Biochemist: An arginine on one helix of our target, the sulfur reduction protein DsrE from Bacteroidota, lies against a nanobody's CDR3 loop.

The target sequence is MKKIFLTGAFLLGILLQSSAQQRPYNIVFDLTTSDTATHQRVIRWINGILTSHPDAKIEVVFYGKALDMIVKDKSIVANEVIKLATDKKVTFAACEHAMQVFNISKGQLLNGVTTVPDALYELVIKQAEGYGYIKVTN

The starting nanobody is QVQLVESGGGLVQPGGSLRLSCVDSRSISNPNFANWYRQAPGKERELVAALVDGVRTSYADSVKGRFTISRDNAKNTVYLQMRDLKPEDTAVYYCNLERYNSWDDPPWGQGTQVTVSS

What kind of evidence do we have?

Structural biologist: Every structure and outcome is an in silico prediction, and nothing is measured. Numbering is sequential along each chain, with no antibody scheme.

Biochemist: I'm tempted to drop D105E from the panel. Would I miss a better binder?

Structural biologist: No, predicted binding declines. Asp105 in CDR3 forms salt bridges with target Arg41 and Arg44. Glutamate keeps the charge, yet the variant cannot be placed with confidence, so reach may matter too.

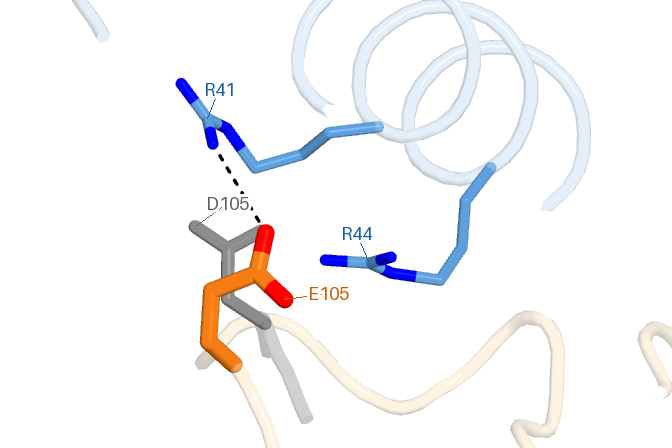
D105E beside target Arg41 and Arg44, with the old side chain gray, the new one orange and target residues blue. These views use one predicted model apiece and draw its polar contacts as dashes; the text follows the consensus of the predictions, so the two can differ.

Biochemist: Does binding rise after R56Y?

Structural biologist: No, it is predicted to fall. Arg56 in CDR2 pairs with target Glu80, rests on Asn79 and hydrogen-bonds to the Ile76 backbone. Tyrosine lacks that charge and flexibility, which may be why no reliable pose emerges.

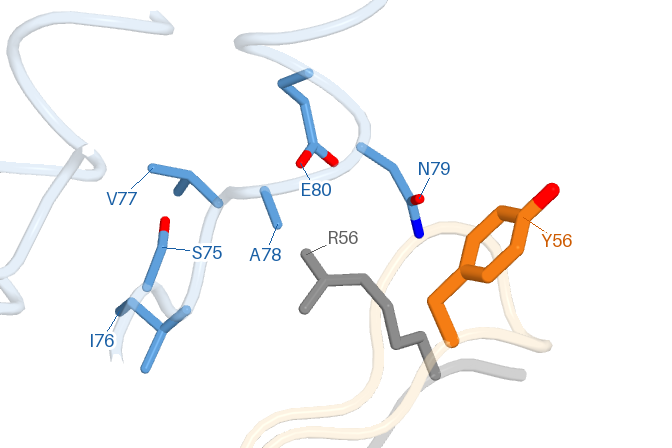
R56Y with the target stretch from Ser75 to Glu80.

Biochemist: How would you describe the impact of E98D?

Structural biologist: Negligible, in the prediction. Glu98 in CDR3 lies against target Arg44, and aspartate adds a salt bridge there. However, binder Tyr100 and Asn101 lose contacts with target Asn47, perhaps cancelling the gain. The starting design remains the parent sequence.

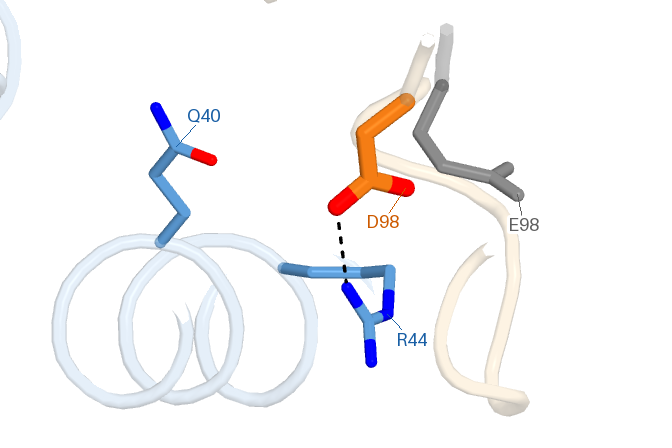
E98D near target Gln40 and Arg44.

Biochemist: Would I miss anything by skipping Y100S?

Structural biologist: Yes, it is predicted to bind better, and it enters the parent sequence. Serine gives up this CDR3 tyrosine's packing on target Asn47 and Glu80 but keeps the backbone hydrogen bond to Asn47. Binder Phe33 now reaches target Ile43, so removing the ring may let the surfaces settle together.

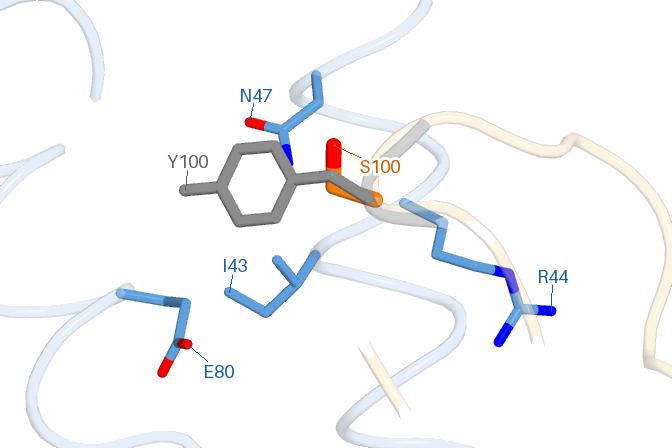
Y100S with target Ile43, Arg44, Asn47 and Glu80.

Biochemist: Tell me whether binding rises with V52S.

Structural biologist: Yes, the computed binding rises, and the swap is kept. Val52 in CDR2 only grazes target Ile76 and Glu80. Serine sits against Ile76 and hydrogen-bonds to its backbone and to target Gln40, so a small hydroxyl seems well suited. The backbone of binder Leu51 also engages Gln40, while framework Leu47 shifts from target Thr36 and Ile76 to Ala37.

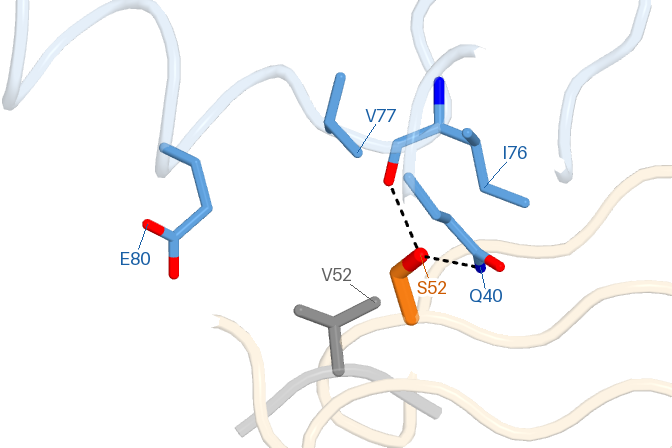
V52S among target Gln40, Ile76, Val77 and Glu80.

Biochemist: What effect do you expect from E98W?

Structural biologist: A positive one in the prediction, so it joins the parent sequence. Tryptophan lies on target Arg44, as glutamate does, though binder Asp104 loses its backbone hydrogen bond to that arginine. An aromatic face can favorably cover arginine's flat, charged group, which may explain the gain.

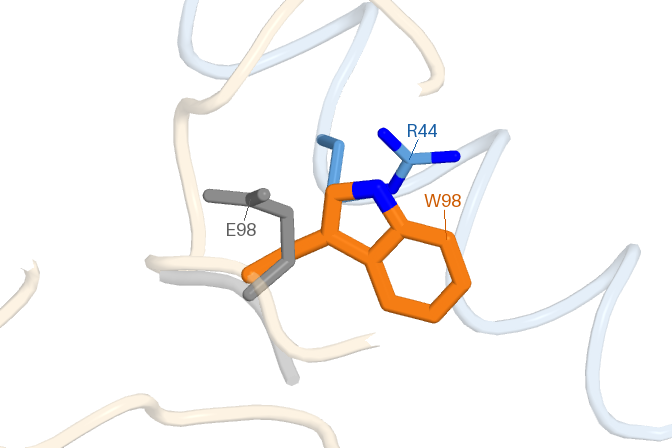
E98W beside target Arg44.

Biochemist: Can I leave out W98Y without losing a better binder?

Structural biologist: No, keep it. Predicted binding improves, and Tyr98 is carried forward. It still rests on target Arg44, and binder Trp103 recovers a backbone hydrogen bond to target Trp45. The smaller ring may leave CDR3 more room to seat itself.

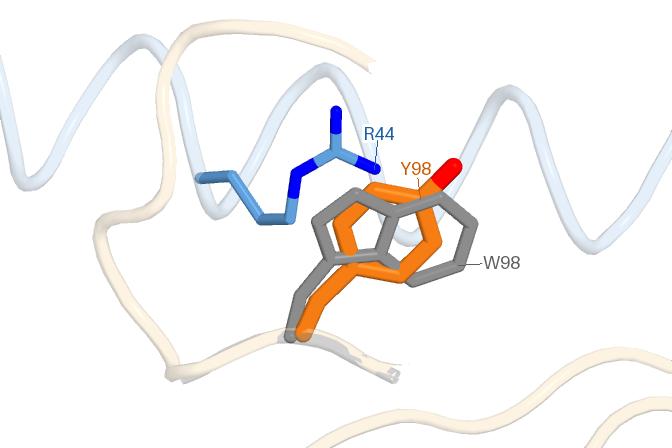
W98Y beside target Arg44.

Biochemist: Does R56G raise binding?

Structural biologist: No, the prediction falls steeply. In the current parent sequence, Arg56 leans on target Ile76 and Ala78. Glycine offers no side chain and may loosen CDR2, and the pose becomes uncertain.

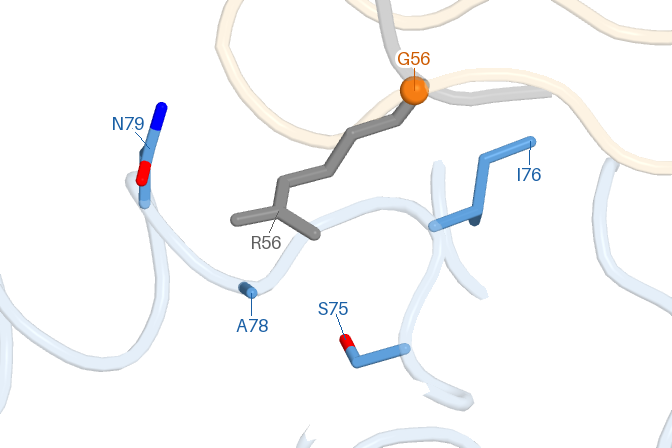
R56G laid onto the parent sequence's pose, with target Ser75, Ile76, Ala78 and Asn79.

Biochemist: How would you rate L51V?

Structural biologist: Strongly negative, as modelled. Leu51 in CDR2 hydrogen-bonds to target Gln40 through its backbone, whereas valine merely brushes target Ile76. Binder Ser52 loses Gln40 too, and Phe33 leaves target Ile43 and Arg44. Branching close to the backbone may distort this strand, and the new packing elsewhere does not compensate.

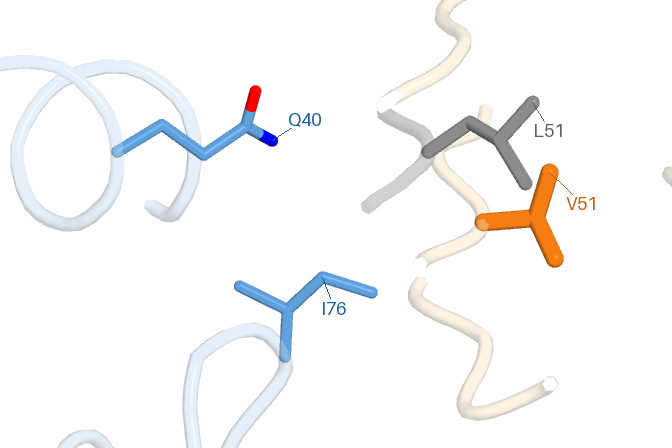
L51V with target Gln40 and Ile76.

Biochemist: Suppose I drop F33L. Am I missing an improvement?

Structural biologist: No, predicted binding declines. Phe33 in CDR1 spans target Gln40, Ile43, Arg44, Val77 and Glu80. Leucine keeps only Gln40 and Arg44, suggesting that this patch needs the ring's breadth as well as its hydrophobicity.

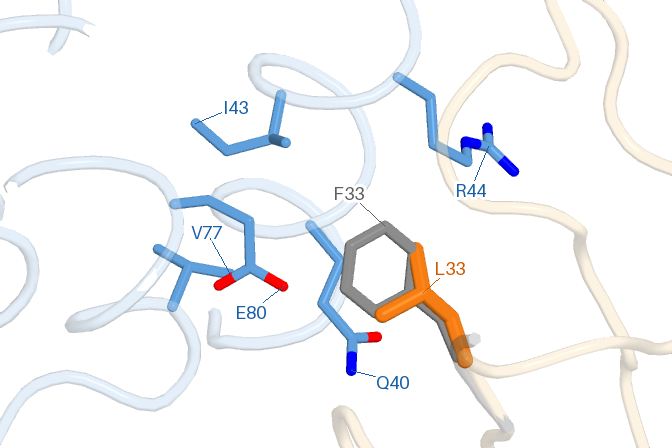
F33L with target Gln40, Ile43, Arg44, Val77 and Glu80.

Biochemist: Is binding higher after S58N?

Structural biologist: No, it is predicted to be much lower. Ser58 in CDR2 nestles against target Thr36 and hydrogen-bonds to it, while asparagine hardly meets Thr36 or Ile76. Binder Leu51 and Ser52 also lose their bonds to target Gln40, so the larger amide probably displaces the loop.

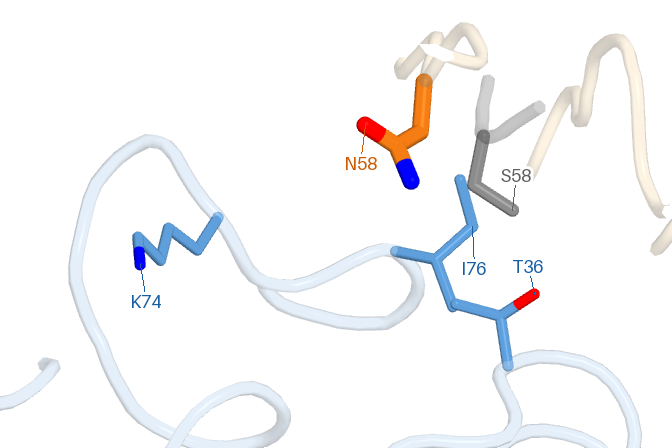
S58N near target Thr36, Lys74 and Ile76.

Biochemist: And the impact of F33S?

Structural biologist: Severely negative, by the prediction. Serine makes no lasting contact where the ring bridges two parts of the target. Binder Ser52 loses its bond to the target's Ile76 backbone, and Ser58 its bond to target Thr36. Together with the leucine result, this suggests the ring steadies the wider interface.

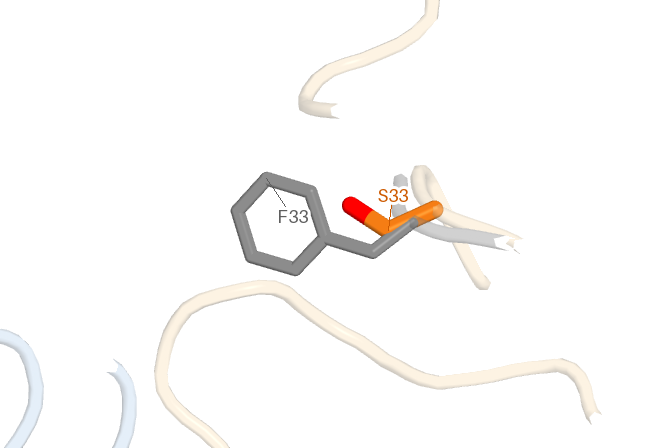
F33S with the parent sequence laid onto the new pose, and no target residue close enough to draw.

Biochemist: Would cutting T57G from the panel cost me a better binder?

Structural biologist: No, computed binding drops sharply. Thr57 in CDR2 only skims target Ile76, so its own contact explains little. With glycine, binder Arg56 leaves target Ile76 and Ala78, and Ser58 trades its bond to target Thr36 for packing on Ile76. Threonine probably holds its neighbors in position.

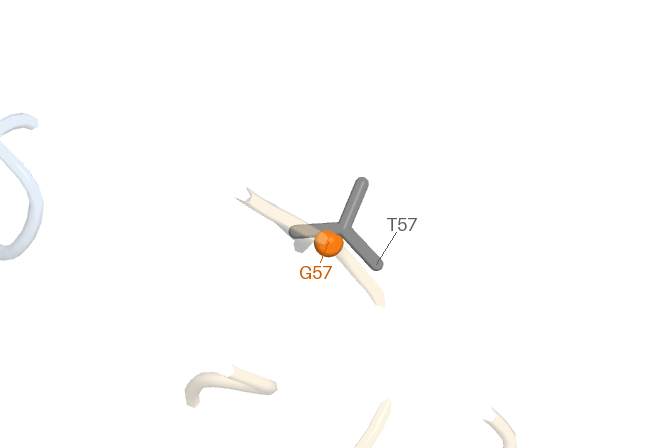
T57G with the parent sequence laid onto the new pose, and no target residue near enough to show.

Biochemist: Does binding go up with R56L?

Structural biologist: No, it is predicted to go far down. Leucine replaces arginine's packing on target Ile76 and Ala78 with glancing contacts at Ser75, Ala78 and Asn79. Binder Leu51 and Ser52 let go of target Gln40, although new hydrogen bonds form elsewhere. With tyrosine and glycine also faring worse, arginine's long, flexible, charged side chain seems hard to replace.

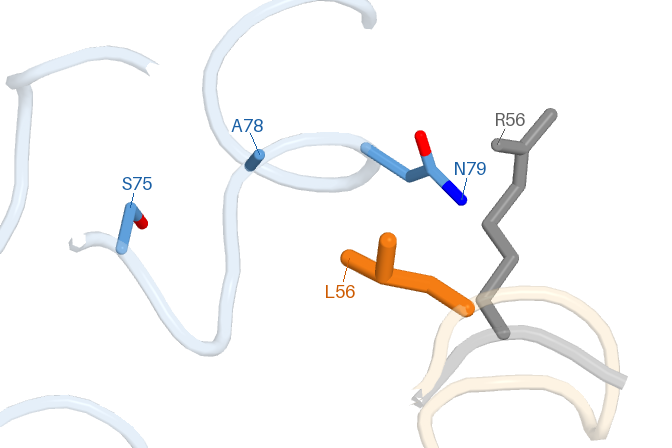
R56L with the parent sequence laid onto the new pose, showing target Ser75, Ala78 and Asn79.

Biochemist: How would you describe the effect of D53F?

Structural biologist: Very negative, in the model. Asp53 in CDR2 sits near the like charge of target Glu80. Phenylalanine removes that possible repulsion but finds no stable contact. The contacts don't explain so large a loss; perhaps aspartate supports the loop's turn.

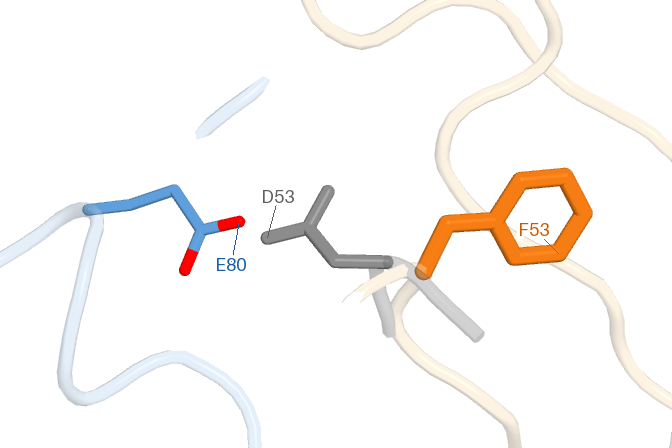
D53F with target Glu80.

Biochemist: Which design comes out best overall?

Structural biologist: The one carrying V52S+E98Y+Y100S. Its predicted binding is far better than at the start, and its interface is modelled with confidence.

Its sequence is QVQLVESGGGLVQPGGSLRLSCVDSRSISNPNFANWYRQAPGKERELVAALSDGVRTSYADSVKGRFTISRDNAKNTVYLQMRDLKPEDTAVYYCNLYRSNSWDDPPWGQGTQVTVSS

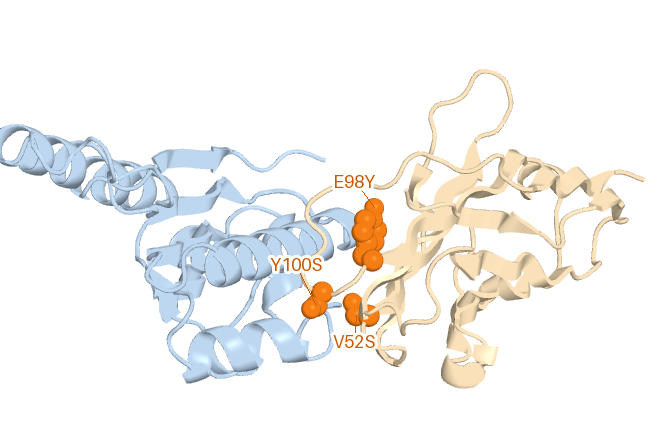
The final complex, with the target pale blue, the binder pale orange and the side chains that differ from the start as orange spheres.

Biochemist: So what does this target want from a binder?

Structural biologist: The predictions favor aromatic cover around target Arg44: Phe33 reaching across to Val77, and a ring at binder position 98, with tyrosine ahead of tryptophan. Asp105 supplies the salt bridge to Arg44. Nearby, a small Ser100 keeps the backbone bond to target Asn47, while Trp103 lies against target Trp45, Gly48 and Ile49.

In CDR2, they favor small hydroxyls, with Ser52 bonding to target Gln40 and the Ile76 backbone, and Ser58 to target Thr36. Arg56 packs along the target's loop, and Leu51, Asp53 and Thr57 are worth keeping despite little side-chain contact. They argue against shrinking Phe33, lengthening Asp105, enlarging Ser58, putting glycine at binder positions 56 or 57, or trading Arg56 or Asp53 for a bulky hydrophobic residue.